Side-chain changes in a minibinder against bacterial D-aminoacyl-tRNA deacylase

The starting design was a 78-residue minibinder, modelled with its beta sheet lying across strands and a helix of bacterial D-aminoacyl-tRNA deacylase. All structures and binding effects described here were computed, and none was measured.

Target sequence: MKAVIQRVTRAAVSVGSETVGKIESGLLVLLGVAEGDTDADAEKLASKVAKLRIFSDENGKLSKSVTDIDGGILTVSNFTLCGNCSRGNRPDFTAAAKAEEAKRLYLHFIDAVERSGVKNSASGRFGADMKISAELDGPVTIVIDTDTL

Starting design: GVYEVNVLLPAESPAPNSVEFKLPKGARILKVELEVAKGSASLVKATIEALKEPDRWKATIKPSKPVGLVMVRALVED

Here is the predicted structure of the unmutated complex.
Amino acid sequence: MKAVIQRVTRAAVSVGSETVGKIESGLLVLLGVAEGDTDADAEKLASKVAKLRIFSDENGKLSKSVTDIDGGILTVSNFTLCGNCSRGNRPDFTAAAKAEEAKRLYLHFIDAVERSGVKNSASGRFGADMKISAELDGPVTIVIDTDTL
Amino acid sequence: GVYEVNVLLPAESPAPNSVEFKLPKGARILKVELEVAKGSASLVKATIEALKEPDRWKATIKPSKPVGLVMVRALVED
């Protein structure tokens, strides 16, 4: 299971003219569910994301998690994180889980985020054509793949 | 303004489940949509009701079959 995690001062997701998810300070998480991913993968990734020490303390050192700052997590499904570009210029997405299983594990990931102590949890709309606005803070961008944890 | 609020509830059995949440005073629910982890959203009835406290609301789900998790998506105007 793959995630791109970005530290933000704010982020929002819209579908058409509707805001469907929004946070202030926290993490924007792009989540890609791969074929063969499990409930354990979603749980492990959610726990890791909630505990990442990528927020500054009073001395400017990255020592605080999103939960330590009472920050938000905005989760957005993004199957294209499973894209393979090793063969020509058209990405191959066959490594992505099928939509039904991807949606199940996406919801399981969000549940695991909330159970990890994140009180400000928001999400996009699975399978929708989404627009994301964000103010990246730092920037700090972390890429995690559960296959290499 | 008009925005979405989502609330996640376990639905590992066909038993009712509920959760309380907050909205700003004077908020109203325009629309409710459901997402389910397993099967179809048509297997779940959901209601959202205001509580006695001015900013407190309750989402209740009644699944007819286990659907794993239910996300209740409320379109809100305040």

On the binder's first strand, Glu4 made a backbone-to-backbone hydrogen bond with target Thr19, rested on target Val20 and formed a salt bridge with target Arg125, while lying near the like-charged target Glu18. Binder Asn6 hydrogen-bonded to target Ser123, and binder Leu75 leaned on target Glu18. Binder Arg73 bonded to the backbone of target Gly124 and lay against target Arg125.

Along the helix, binder Leu8, Leu69 and Met71 covered a patch formed by target Leu107, Ile110 and Asp111. Binder Glu35 met target Lys103, and the binder's loop residues Ala37 and Lys38 touched target Arg104. Each variant was made from the best design so far, called the incumbent, and compared with it.

The first variant, L8N, was predicted to bind far more weakly than the start. Leu8, on the binder's first strand, had rested against target Ile110 and Asp111, and with asparagine there the binder could not be placed reliably. A small polar amide was probably a poor substitute for leucine beside a hydrophobic isoleucine.

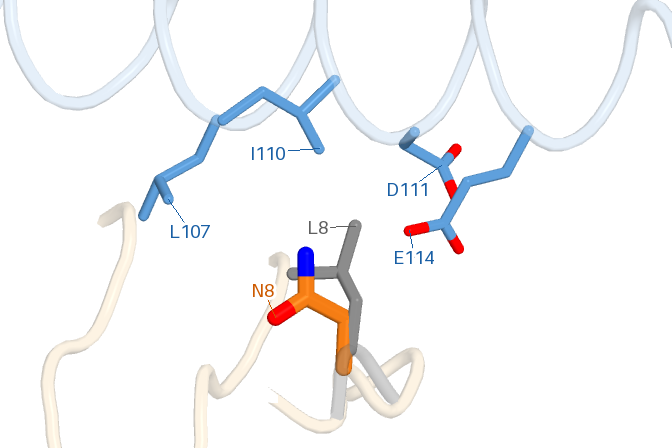
L8N is overlaid on the earlier pose, with the old side chain in gray, the new one in orange, and target Leu107, Ile110, Asp111 and Glu114 in blue. Throughout, dashed lines are the polar contacts of just the one model drawn; the discussion ignores those that don't recur across predictions.

With E33R, on the third strand, predicted affinity decreased sharply. Binder Glu33 had only grazed target Arg125, yet the variant had no dependable binding pose. Charges act beyond touching distance, so turning a negative side chain positive near that arginine may have replaced attraction with repulsion.

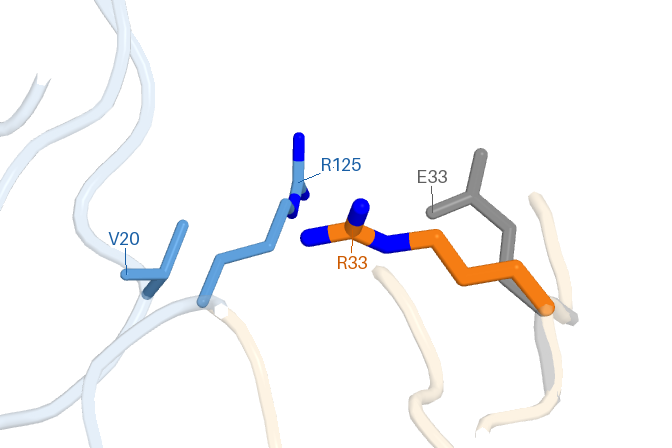
E33R is laid onto the earlier pose beside target Val20 and Arg125.

M71V brought a large decrease in predicted affinity. Met71, on the binder's sixth strand, had lain against target Leu107, whereas the valine variant gave no trustworthy arrangement of the complex. Valine is also hydrophobic, but it is short and branches close to the backbone, so it probably lacked methionine's reach.

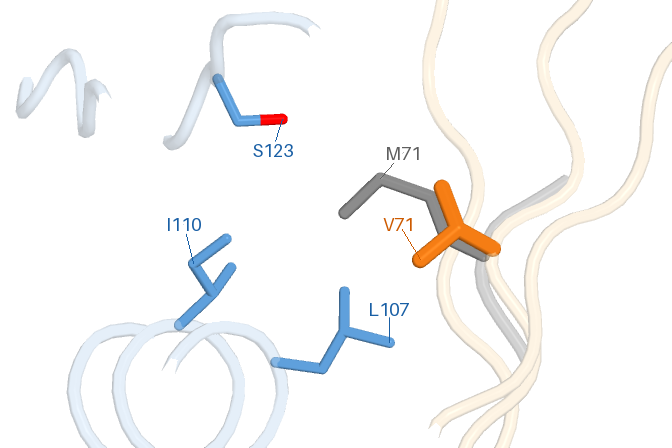
M71V is superimposed on the earlier pose with target Leu107, Ile110 and Ser123.

The L75N variant was predicted to bind much more weakly, and the start remained the incumbent. Binder Leu75, farther along the sixth strand, had contacted target Glu18, and its replacement left the binder's position uncertain. Glutamate has a nonpolar stretch behind its charged tip, which leucine may have covered better than asparagine could.

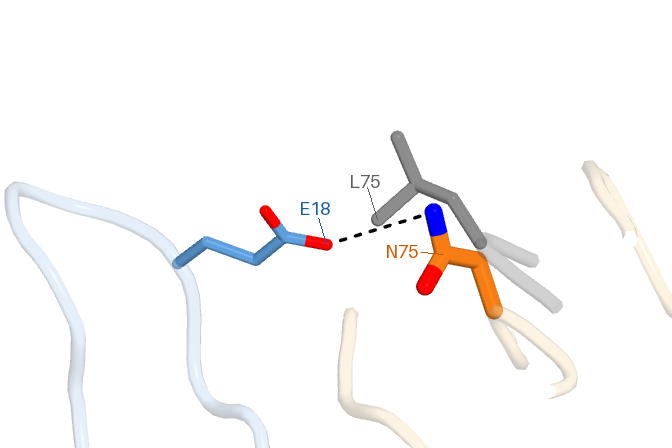
L75N is shown next to target Glu18.

V2R increased predicted affinity and became the incumbent. Neither valine nor arginine at this first-strand position held a steady contact with the target. Elsewhere, binder Glu35 gained a hydrogen bond to the backbone of target Phe126, while binder Asn6 lost its bond to target Ser123. These indirect differences did not clearly explain the gain.

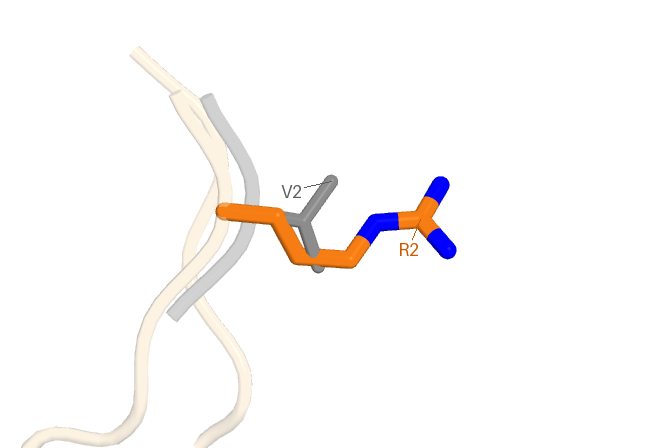
V2R is shown with no target residue close enough to be drawn.

Added to V2R, the change E4G was predicted to make binding far tighter, and it was carried forward. Glycine kept the backbone bond to target Thr19 but gave up the contact with target Val20 and the salt bridge to target Arg125. It also removed a negative charge from beside target Glu18, which now formed a salt bridge with binder Lys31. Binder Tyr3 settled against target Thr19 and Lys22, although binder Asn6 lost a bond to the backbone of target Val20 and binder Arg73 came off target Arg125. Relief of repulsion and the new neighbouring contacts plausibly outweighed those losses.

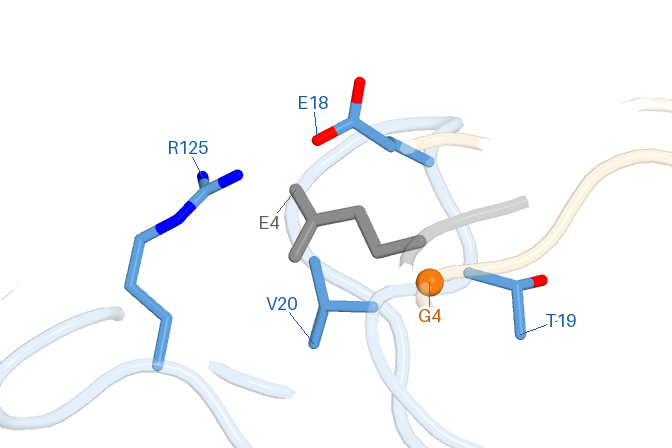
E4G is shown among target Glu18, Thr19, Val20 and Arg125.

G4Y left predicted affinity about the same, so V2R/E4G stayed the incumbent. In place of glycine's backbone bond to target Thr19, tyrosine hydrogen-bonded to target Glu18 and lay against both it and target Val20. Binder Tyr3 lost its hold on target Thr19 and Lys22, and binder Arg73 its bond to the backbone of target Val20. A large residue could evidently fit, with gains and losses appearing to cancel.

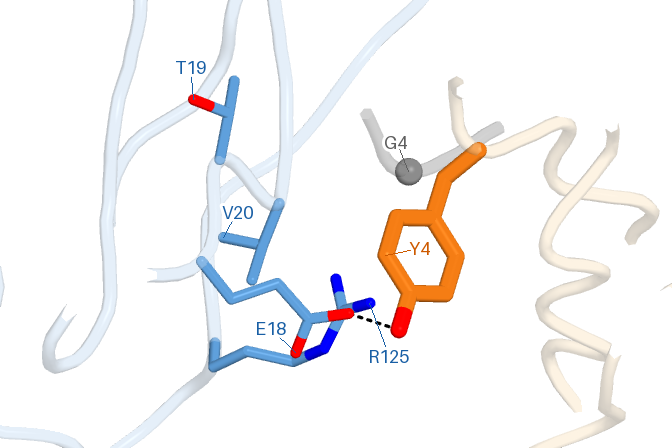
G4Y appears with target Glu18, Thr19, Val20 and Arg125.

At the neighbouring position, Y3L decreased predicted affinity greatly. Binder Tyr3 had spanned target Thr19 and Lys22, but leucine reached only the threonine. Binder Arg73 also lost contact with target Val20, though binder Asn6 gained a bond to the backbone of target Ser123. The broad aromatic ring probably covered this strand surface better than a branched aliphatic group.

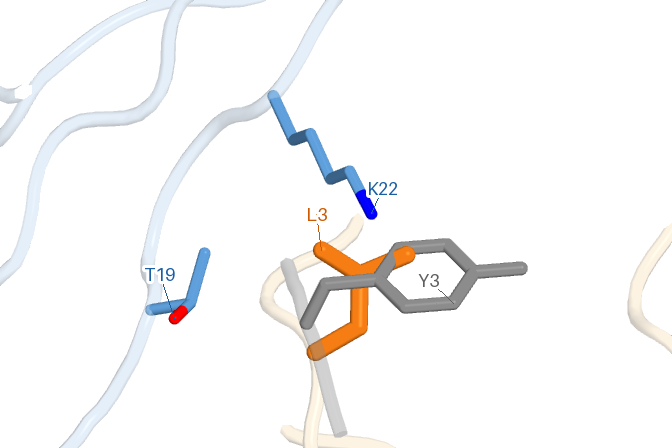
Y3L is drawn against target Thr19 and Lys22.

The variant carrying L8H was predicted to bind far more weakly. Histidine stayed on target Ile110 and hydrogen-bonded to target Glu114, but lost leucine's contact with target Asp111. Binder Leu69 also came away from target Leu107, and binder Tyr3 from target Thr19. Together with L8N, this suggested that the site favored a nonpolar side chain even when a polar one found a partner.

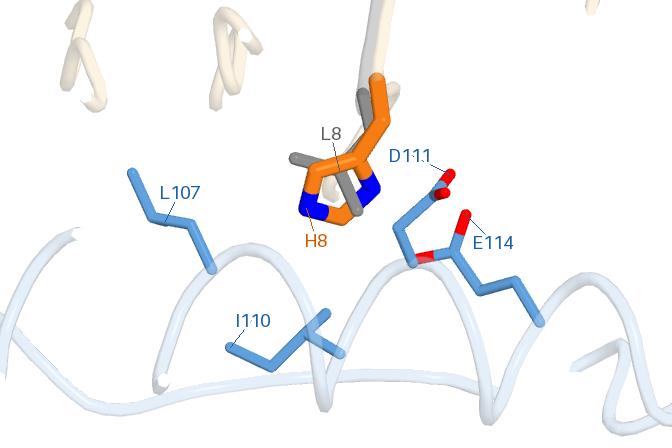
L8H is shown with target Leu107, Ile110, Asp111 and Glu114.

Predicted affinity decreased with Y3R. Arginine only brushed target Thr19 and Lys22, where tyrosine had rested on both. Binder Met71 lost contact with target Ile110, while binder Glu35 gained one with target Arg125. The penalty was smaller than for leucine, but a flexible charged chain also seemed unable to replace the ring.

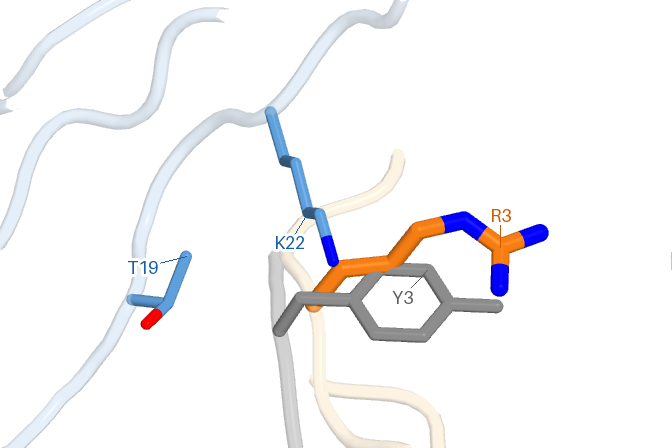
Y3R appears beside target Thr19 and Lys22.

The V19K variant was predicted to bind more tightly, making V2R/E4G/V19K the incumbent. Val19, on the binder's second strand, had made no lasting contact with the target, whereas lysine formed a salt bridge with Glu114 on the target helix. Its length and positive charge probably helped by extending the interface without displacing existing contacts.

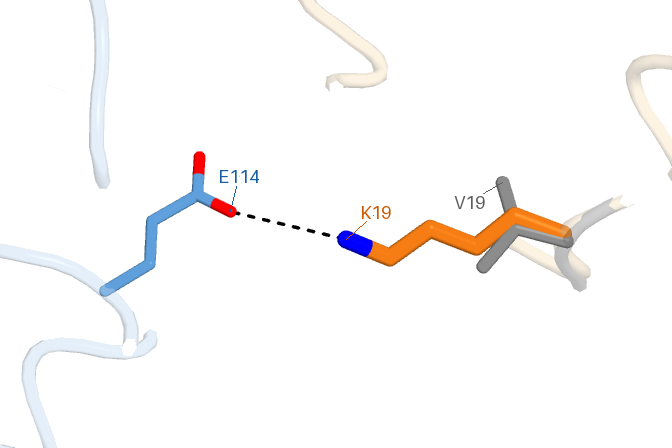
V19K is shown with target Glu114.

R73I decreased predicted affinity relative to this incumbent. Arg73, on the binder's sixth strand, had rested on target Val20 and hydrogen-bonded to target Ser123 and the backbones of target Val20 and Gly124. Isoleucine merely lay against target Arg125, and binder Glu35 lost contact with target Lys103. Arginine's hydrogen bonds were apparently worth the cost of sitting near the positive target Arg125.

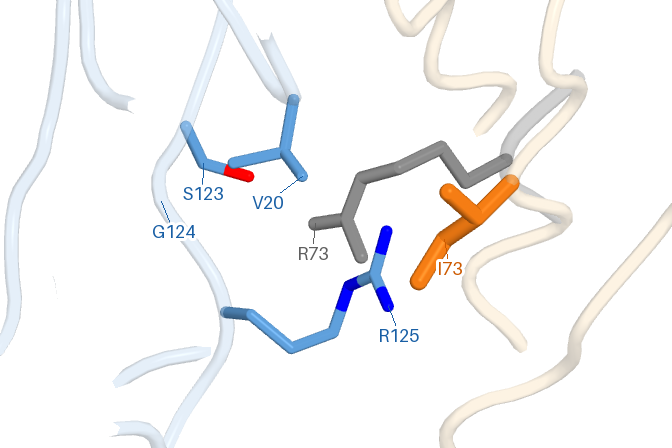
R73I is drawn among target Val20, Ser123, Gly124 and Arg125.

A37L, a loop change, was predicted to weaken binding greatly. Alanine had touched only target Arg104, while leucine also reached target Glu100 and Lys103, and the binder shifted. Binder Gly4 switched its backbone bond from target Thr19 to target Ser121, binder Tyr3 left target Lys22, and binder Asn6 lost its bond to target Ser123. The added bulk seemed to gain local contact at the expense of the original strand pairing.

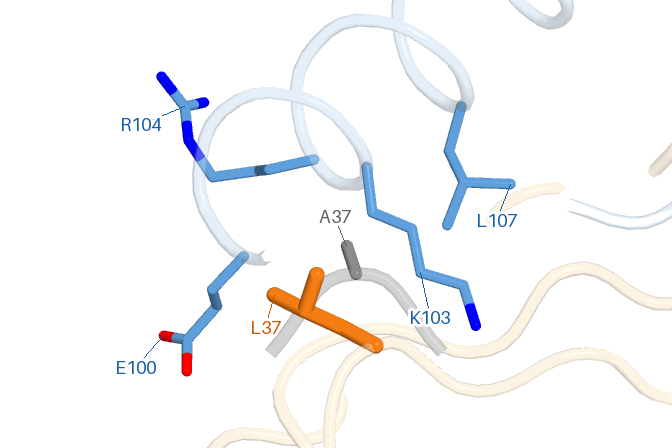
A37L is shown with target Glu100, Lys103, Arg104 and Leu107.

With G4S, the design was predicted to bind much more weakly. Serine retained the backbone bond to target Thr19, hydrogen-bonded to target Glu18 and touched target Val20. Binder Arg73, however, no longer rested on that valine or bonded to target Ser123. Disturbing the arginine may have mattered, but tyrosine had also disturbed it and been tolerated, so neither size nor the contacts fully explained the result.

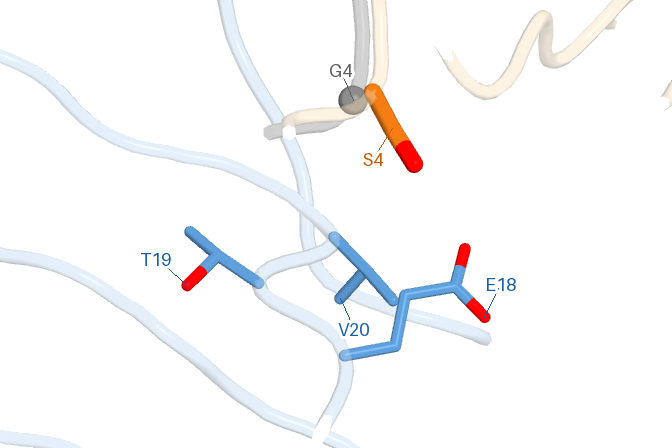
G4S appears alongside target Glu18, Thr19 and Val20.

E35Y produced a steep decrease in predicted affinity. Glu35, on the binder's third strand, had lain against target Lys103. Tyrosine instead rested on target Arg125 and hydrogen-bonded to it, and binder Arg73 gained a bond to the backbone of target Ser123. Losing a negative charge in this positively charged region may have cost more than the new bonds supplied.

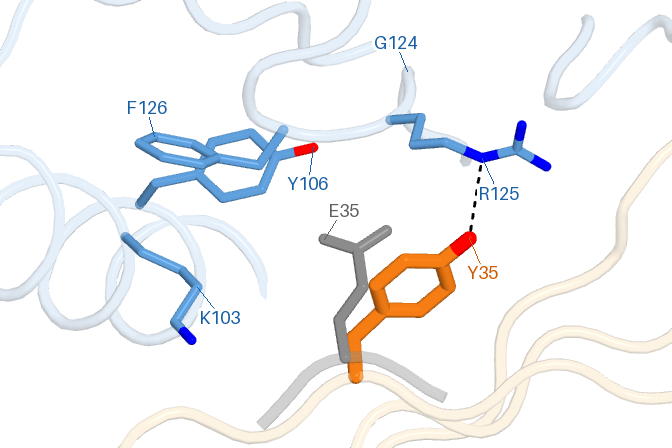
E35Y is shown amid target Lys103, Tyr106, Gly124, Arg125 and Phe126.

Back in the loop, the A37Y variant was predicted to bind far more weakly. Where alanine had simply touched target Arg104, tyrosine lay against target Arg104 and His108 and hydrogen-bonded to both. Meanwhile binder Leu69 lost contact with target Leu107, and binder Arg73 stopped resting on target Val20. As with leucine, a larger residue here appeared to unsettle other parts of the interface.

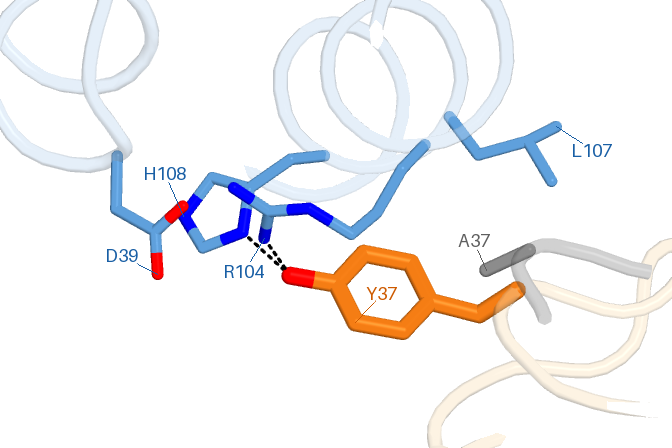
A37Y is drawn with target Asp39, Arg104, Leu107 and His108.

A37D decreased predicted affinity by a wide margin. Aspartate touched target Arg104 as alanine had, but formed no salt bridge despite its opposite charge. Binder Lys38 came off that arginine and binder Arg73 off target Val20, although new hydrogen bonds appeared elsewhere. All the replacements tried here were larger than alanine, suggesting that compactness mattered more than charge matching.

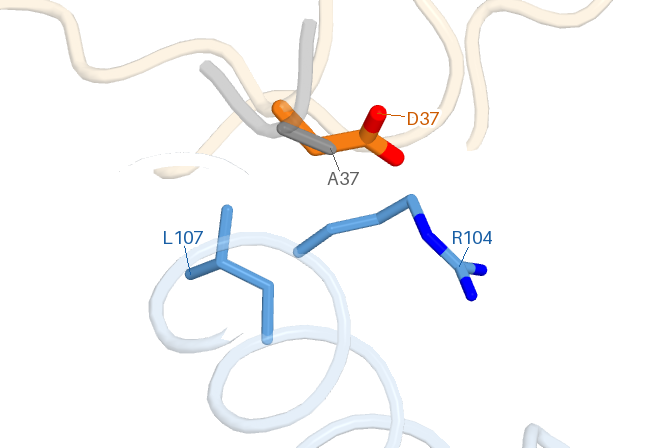
A37D is shown near target Arg104 and Leu107.

For V36Y, on the third strand, predicted binding was much weaker. Valine had made only glancing contact with target Lys103 and Leu107. The tyrosine's backbone hydrogen-bonded to that lysine, which also gained a salt bridge with binder Glu35. As in A37D, however, binder Lys38 left target Arg104 and binder Arg73 left target Val20, so accommodating the ring may have compromised the wider fit.

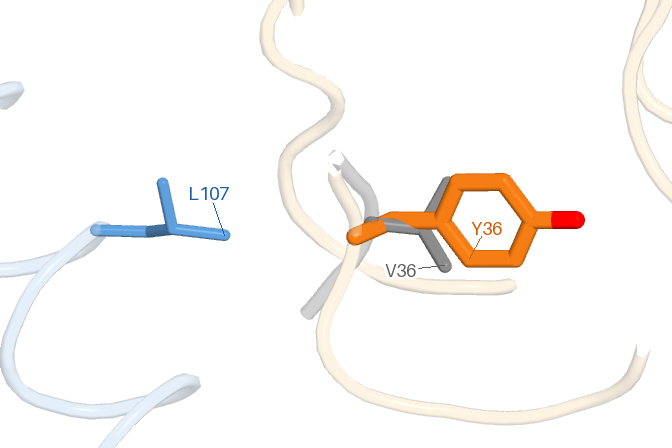
V36Y appears next to target Leu107.

The R73F variant was predicted to bind more weakly. Like isoleucine, phenylalanine rested on target Arg125 and made none of arginine's hydrogen bonds to target Val20, Ser123 and Gly124. In both variants binder Glu33 was no longer close to the like-charged target Glu18, but any relief was insufficient. The similar outcomes for aliphatic and aromatic groups pointed to a need for arginine's hydrogen-bond donors.

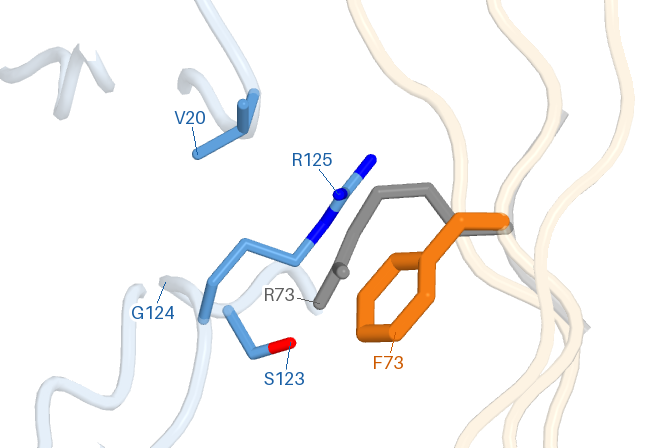
R73F is shown with target Val20, Ser123, Gly124 and Arg125.

The best design overall was V2R/E4G/V19K, which had a confidently modelled interface and was predicted to bind far more tightly than the start.

Final design: GRYGVNVLLPAESPAPNSKEFKLPKGARILKVELEVAKGSASLVKATIEALKEPDRWKATIKPSKPVGLVMVRALVED

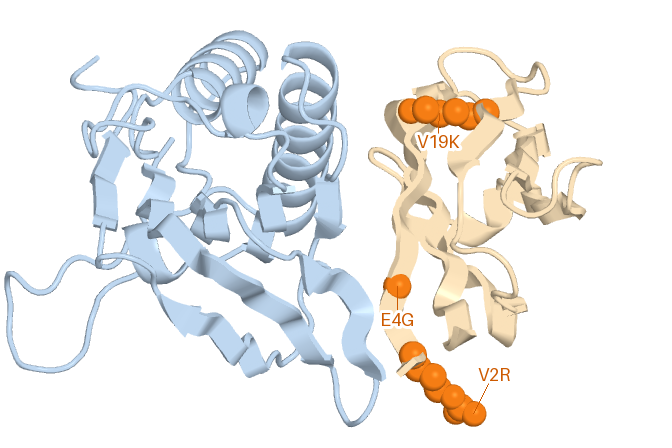
The whole final complex is shown with the target in pale blue, the binder in pale orange and the side chains that differ from the start as orange spheres.

Along the target's strands, the predictions favored glycine at binder position 4, with its backbone paired to target Thr19. Tyrosine did about as well there, while glutamate and serine did far worse. They also favored an aromatic ring at binder position 3 over target Thr19 and Lys22, leucine at 75, and arginine at 73 to hydrogen-bond with target Val20, Ser123 and Gly124. Against the helix, they preferred nonpolar side chains with enough reach, binder Leu8 and Met71, around target Leu107 and Ile110.

Around these contacts, the preferred charges complemented the target: binder Lys19 paired with target Glu114, binder Lys31 with target Glu18 and binder Glu33 with target Arg125, while binder Glu35 lay beside target Lys103. Binder Arg2 was favored without a clear structural reason. The changes to avoid were polar residues at binder positions 8 and 75, a shorter chain at 71, hydrophobic replacements at 73, loss of the acids at 33 and 35, and added bulk at 36 or 37. Extra local contacts often came with lower predicted affinity when established contacts elsewhere were lost.